Substitutions in a minibinder against the toxin RelE

The site on this alphaproteobacterial RelE toxin posed a problem of mixed chemistry. Small alanines and larger hydrophobic side chains lay on helices alongside lysines, amides and nearby loops, so a binder had to cover nonpolar surface while leaving polar groups with either water or a partner.

Target sequence: MQIVSKKTLVAFWTRHPQAKGPLTAWYLAVDKVEWKTSADIKNQFGANVDFVSDNRAIFDIAGNKYRVIVHVSYTYKRVLIKFVGTHAEYAR

Starting binder, 64 residues: NEQERKFKRAVVKLATAVIMAKDEEKAEYYLLMLEYVEKNREKVPEKVVEEALEIVEEVKKANQ

Structure prediction before any mutation:
């Protein structure tokens, strides 16, 4: 999948250095695959992903420390990062 | 090519294991393995791909 807004990840882990490893791993895991449906995402990430809709997913990263929210285009094979934050920031 | 397929499988599996791991020490270990695979893109042994697959399955079991 093509990931749009890597800058959002970089900005976040600049403020939260411990997040760099896990978020880099997330970036690689998504960059190296193609998703045809939301089922492909669920099969890959299991309990670490929840769906608001077929095109909007919430990732739980590093043992519930961080959240990444994305919009997914299955037609264009594209992932738009909508939110990156700590669990506390997301809960607001 | 076959070497690129091995590289992609190892990267995807190790990266997934890093995300899913609840134990911070295990997550750091998987991240080091991922870095090794990234640096050795053209020489990923089949054994490393097999280990990556086993690691992901172990992590998924532990999260149940």
């Amino acid at each position: 999948m093509q990931i749009v807004s890597k800058k959002t990840l970089v900005a976040f882990w600049t403020r939260h250095p411990q997040a760099k490893g896990p978020l880099t791993a997330w970036y690689l895991a998504v960059d190296k695959v193609e998703w045809k449906t939301s089922a492909d995402i669920k099969n890959q990430f299991g309990a670490n992903v929840d769906f608001v809709s077929d095109n909007r997913a919430i990732f739980d990263i590093a043992g519930n420390k961080y959240r990444v929210i994305v919009h997914v285009s299955y037609t264009y094979k594209r992932v738009l990062i909508k939110f990156v934050g700590t669990h506390a920031e997301y809960a607001r | 090519n076959e070497q690129e397929r091995k590289f992609k499988r190892a990267v995807v599996k190790l990266a997934t294991a890093v995300i899913m791991a609840k134990d911070e020490e295990k997550a750091e270990y998987y991240l080091l393995m991922l870095e090794y695979v990234e640096k050795n893109r053209e020489k990923v042994p089949e054994k490393v791909v097999e280990e990556a697959l086993e690691i992901v399955e172990e992590v998924k079991k532990a999260n149940q």

None of these binders was made or assayed, and all structures and outcomes are predictions.

In the starting model, binder helix 1 laid V12, A15, V18, I19 and M20 across target A25, W26, A29, K32, V33 and F45. Helix 2 added L31 and L34, and K60 on helix 3 hydrogen-bonded to the backbone of target N43. Each step was made on the current lead, initially this design. Residues belong to the binder unless marked as the target's.

Step 1. Relative to the current lead, E38L made the design a poorer predicted binder. E38, on helix 2, had only grazed target L28, and the variant could not be placed reliably on RelE. Leucine may have been ill suited to a position with so little target surface to cover. It was dropped.

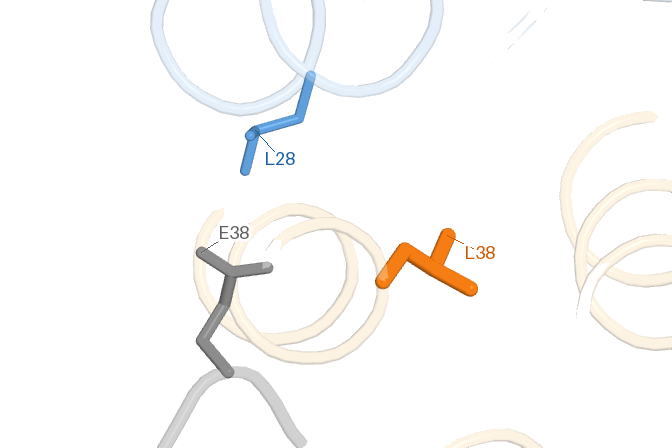
E38L laid onto the earlier pose near target L28, with the old side chain gray, the new one orange and the target residue blue. Each close-up shows one of several predicted models, with close polar atoms joined by dashes; the text counts only contacts that most of the models share.

Step 2. The K8R variant was predicted to bind worse and was set aside. K8, on helix 1, had lain just within reach of target K32, and arginine left the binding mode uncertain. Both side chains are positive, and so faint a contact did not explain the difference.

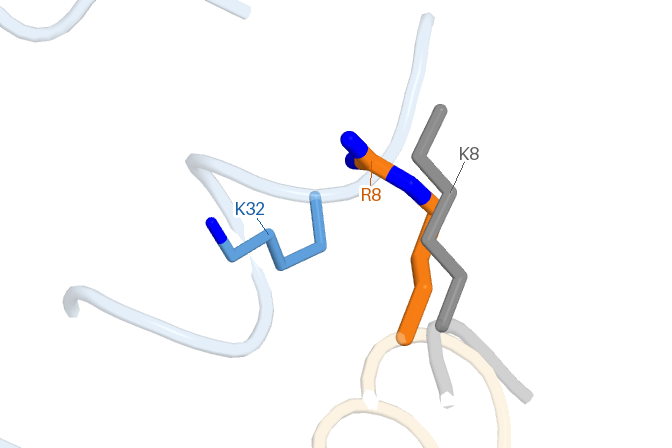
K8R beside target K32.

Step 3. Benchmarked against the current lead, I19W+M20Y ranked lower for predicted binding. I19 had nestled against target A25, W26 and F45, with M20 also on target F45. The variant had no dependable pose and was discarded. The aromatic rings may have overfilled this patch, though neither could be blamed individually.

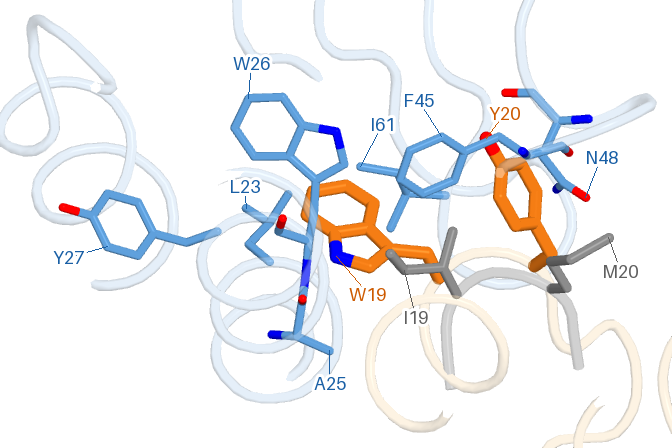
I19W+M20Y laid onto the earlier pose, with target A25, W26, F45, N48 and I61.

Step 4. As a result of E24D+A27R, predicted affinity was gained. On helix 2, E24 had scarcely met target K65, whereas the shorter D24 formed a salt bridge with it. A27 had lacked a steady partner, while R27 rested on target A62, albeit near the like charge of target K65. Elsewhere, V11 reached target K32, and I19 gained contact with target I61 and a backbone-to-backbone hydrogen bond with target A62. The pair probably seated the binder better against this loop, although their shares were not separated. Both were carried forward.

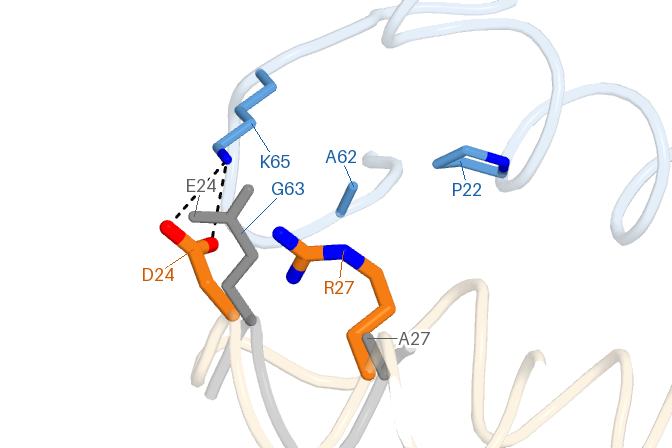
E24D+A27R with target P22, A62, G63 and K65.

Step 5. On assessment, L34V fell far short of the current lead in predicted binding. L34, on helix 2, had covered target A25 and L28, and with valine no convincing complex emerged. Valine is shorter and less favorable in a helix, and either property could have mattered. Leucine stayed.

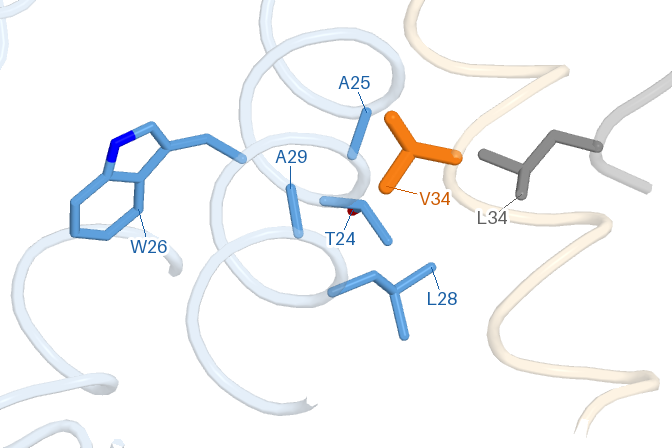
L34V laid onto the earlier pose, with target T24, A25, W26, L28 and A29.

Step 6. When L34F was modeled, the complex was destabilized. Phenylalanine still covered target A25 and L28, but helix 1 traded contacts. K8 gained a hydrogen bond to the backbone of target K32 and V18 met target P22, while V11, T16 and I19 lost target K32, Q44 and A25, respectively. Together with step 5, this suggested that leucine, which was retained, filled the space without disturbing its neighbors.

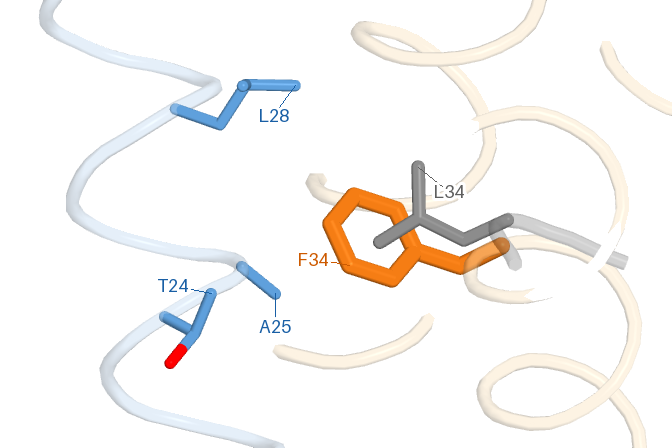
L34F with target T24, A25 and L28.

Step 7. Compared with the current lead, T16W gave a much poorer predicted binder. T16, on helix 1, had sat against target Q44, and the variant found no well-defined position. An indole was probably too bulky for a spot occupied by a small polar side chain, and it was not kept.

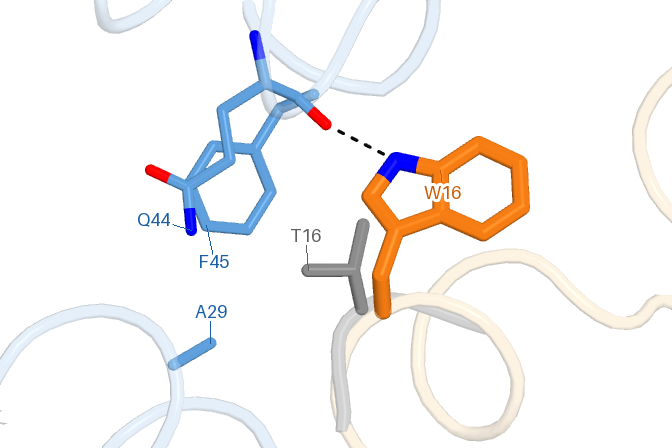
T16W with target A29, Q44 and F45.

Step 8. For A21Y, the prediction was much worse binding. A21, in the loop after helix 1, had only brushed target A62 and G63, yet tyrosine left the docking unresolved. Those light contacts explained little, but the turn may have needed a small residue. Alanine remained.

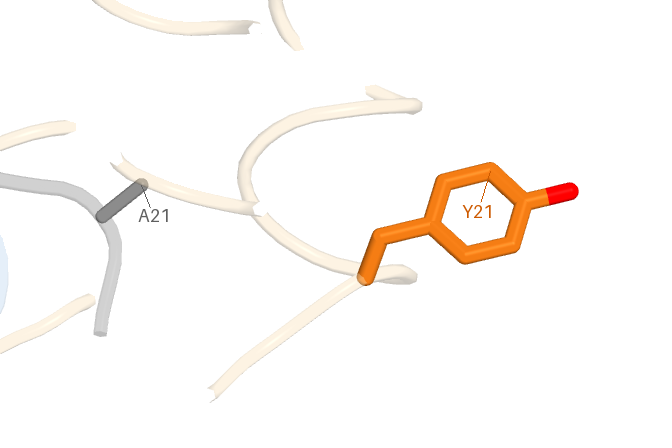
A21Y laid onto the earlier pose, with no target residue close enough to draw.

Step 9. Set against the current lead, R27Q ranked far lower for computed binding and was rejected. R27 had leaned on target A62 close to target K65. Glutamine removed the like charge but yielded no reliable pose. Arginine's reach, or perhaps its charge next to D24, apparently outweighed any repulsion.

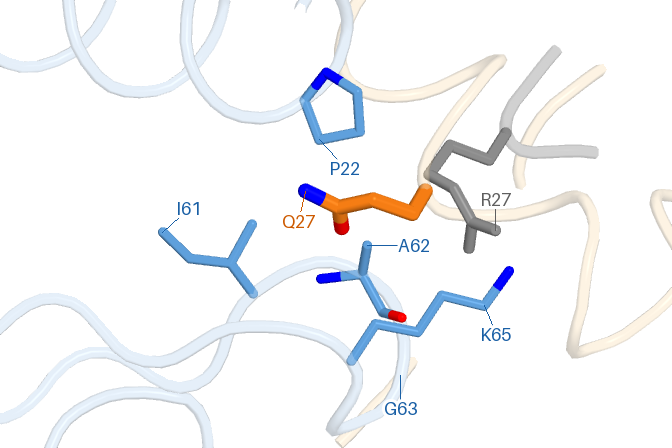
R27Q laid onto the earlier pose, with target P22, I61, A62, G63 and K65.

Step 10. With L31Q, a great deal of predicted affinity was lost. L31, on helix 2, had lain over target G21, and the variant could not be docked with confidence. Glycine leaves room for a partner's side chain, and nonpolar leucine plausibly filled it better than an amide needing hydrogen bonds. L31 was kept.

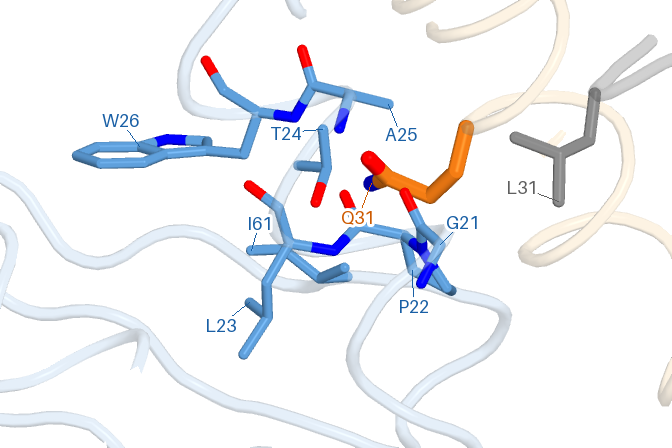
L31Q laid onto the earlier pose, with target residues including G21, P22, T24 and A25.

Step 11. I19V+L31Q greatly underperformed the current lead in the predictions and was dropped. I19 had touched target A25, W26, F45 and I61 and bonded through its backbone to target A62, while L31 had covered target G21. No trustworthy complex remained. Since L31Q alone had done the same, the result said little about valine.

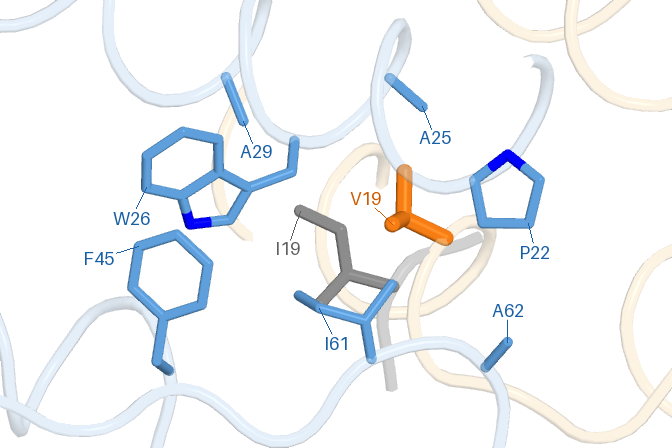
I19V, from I19V+L31Q, with target A25, W26, F45, I61 and A62.

Step 12. Modeling M20I gave a less stable complex. At the end of helix 1, M20 had spanned target F45 and N48. Isoleucine kept only the latter, and V11 also lost target L28. Methionine's long, flexible chain seemed better able to reach the aromatic ring, and it stayed.

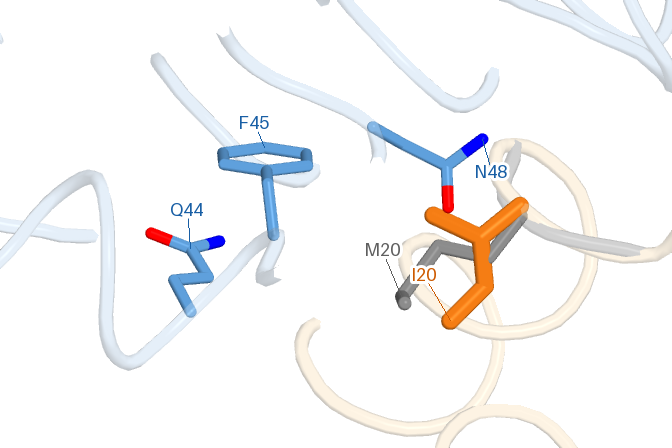
M20I with target Q44, F45 and N48.

Step 13. Relative to the current lead, A15M+T16I made the design a far poorer predicted binder. A15 had fitted against target A25 and A29, and T16 against target Q44. The variant lacked a credible pose and was abandoned. Facing alanines let helices approach closely, so added bulk may have held them apart, but either substitution could have been responsible.

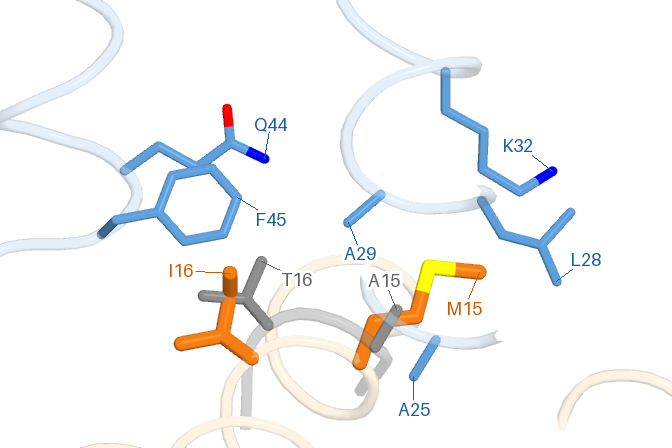
A15M+T16I with target A25, L28, A29, K32, Q44 and F45.

Step 14. The A21W+E38Y variant was expected to bind much worse and was not adopted. A21 had made glancing contact with target A62 and G63, as had E38 with target L28, and with both rings present the placement became uncertain. Their effects were not separated, although step 8 made the loop a plausible source of trouble.

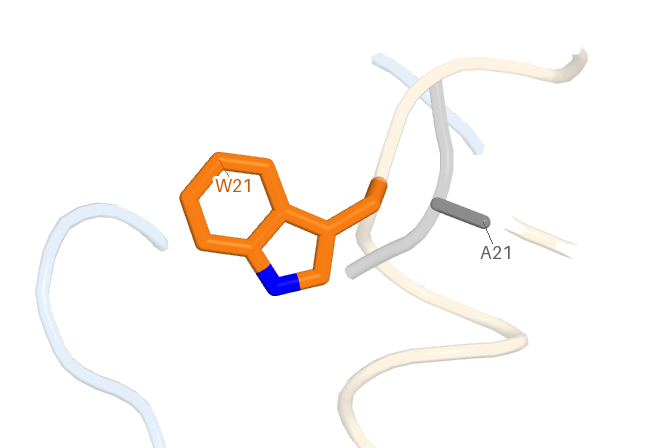
A21W, from A21W+E38Y, with no target residue near enough to show.

Step 15. Benchmarked against the current lead, A21L ranked far lower for predicted binding. Replacing the alanine that skimmed target A62 and G63 again left no clear binding mode. Because leucine fared like tyrosine, size seemed a likelier cause than aromaticity. The loop was left unchanged.

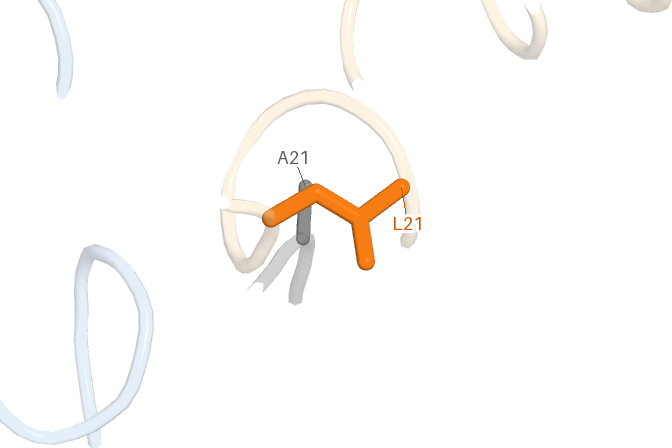
A21L, with no target residue within drawing range.

Step 16. As a result of V56Y, predicted affinity rose sharply. V56, on helix 3, had made no lasting contact with RelE. Tyrosine lay against target Q44 and hydrogen-bonded to the backbone of target N43 and Q44. Its ring presumably bridged the gap and delivered the hydroxyl to those backbone groups, outweighing the contacts that V11 lost with target L28 and L34 with target A25. This variant became the current lead.

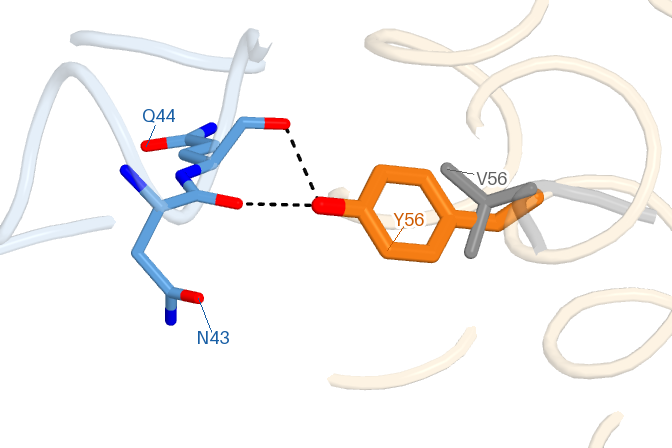
V56Y with target N43 and Q44.

Step 17. On assessment, D24E+Y56L trailed the current lead by a wide margin in predicted binding. E24 preserved the salt bridge with target K65, but L56 had no steady hold on RelE. L34 regained target A25, while K22 lost target G63. Losing tyrosine's contacts was the likelier cause, though a cost from D24E could not be excluded. Neither was kept.

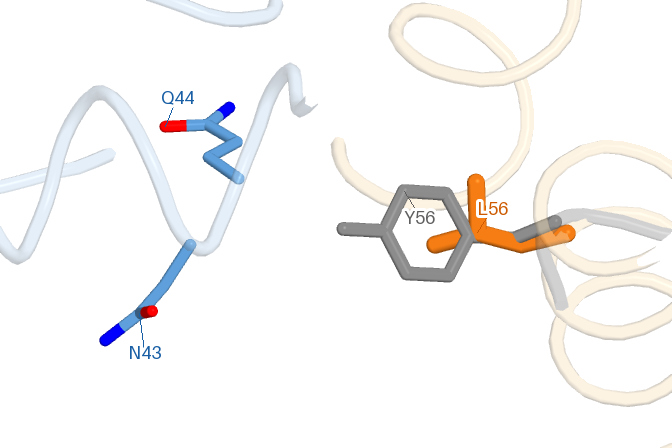
Y56L, from D24E+Y56L, with target N43 and Q44.

Step 18. When I19V was modeled alone, the complex was greatly stabilized. Like isoleucine, valine touched target A25, W26, F45 and I61 and made the backbone hydrogen bond with target A62, so the contacts did not explain the gain. Removing one carbon may have eased crowding, which would also fit the tryptophan variant in step 3. The substitution was carried forward.

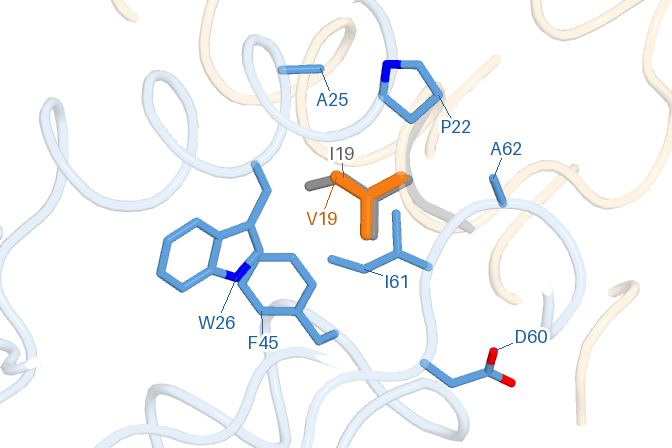
I19V with target P22, A25, W26, F45, D60, I61 and A62.

Step 19. Compared with the current lead, V12Q gave a poorer predicted binder. V12, on helix 1, had rested on target K32 and V33, and glutamine held only the latter. New contacts from V11 to target K32 and from A15 to target L28 apparently did not compensate. Valine, which stayed, probably better matched the nonpolar stem of the target lysine.

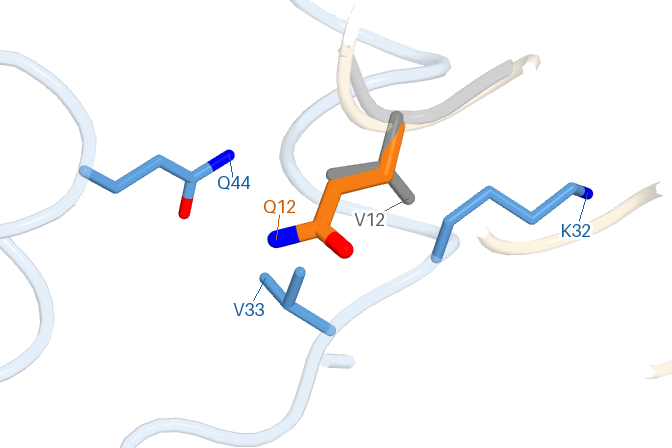
V12Q with target K32, V33 and Q44.

The best design overall came from step 18 and carried I19V+E24D+A27R+V56Y. It was predicted to bind far better than the start, with a confidently modeled interface.

Final sequence: NEQERKFKRAVVKLATAVVMAKDDEKREYYLLMLEYVEKNREKVPEKVVEEALEIYEEVKKANQ

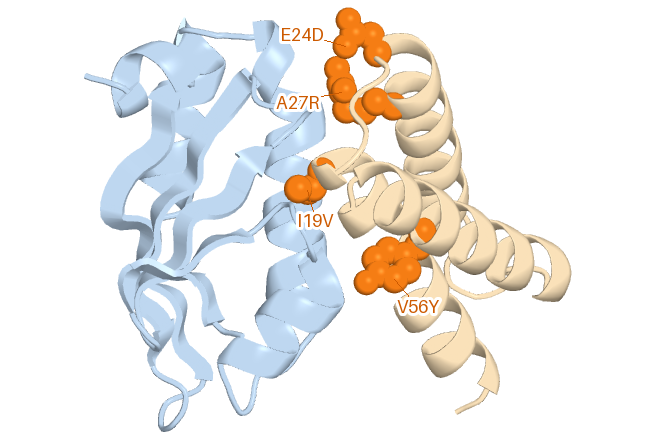
The final complex, with the target pale blue, the binder pale orange and the side chains of I19V+E24D+A27R+V56Y as orange spheres.

The predictions favored a compact hydrophobic center on helix 1: valine at 12 against target K32 and V33, alanine at 15 opposite the target's alanines, valine at 19 among target A25, W26, F45 and I61, and methionine at 20 reaching target F45 and N48. Small, polar T16 hydrogen-bonded to target Q44, and the backbone of A21 bonded to that of target G63. On helix 2, leucines at 31 and 34 suited target G21 and L28.

Around that center, the models preferred polar side chains able to reach the target: an acid at 24 for target K65, together with arginine at 27 over target A62, and tyrosine at 56 for the backbone of target N43 and Q44. They disfavored variants with added bulk at 15, 16, 19 or 21, glutamine at 12, 27 or 31, isoleucine at 20, a smaller or larger residue at 34, and hydrophobic replacements at the peripheral position 38.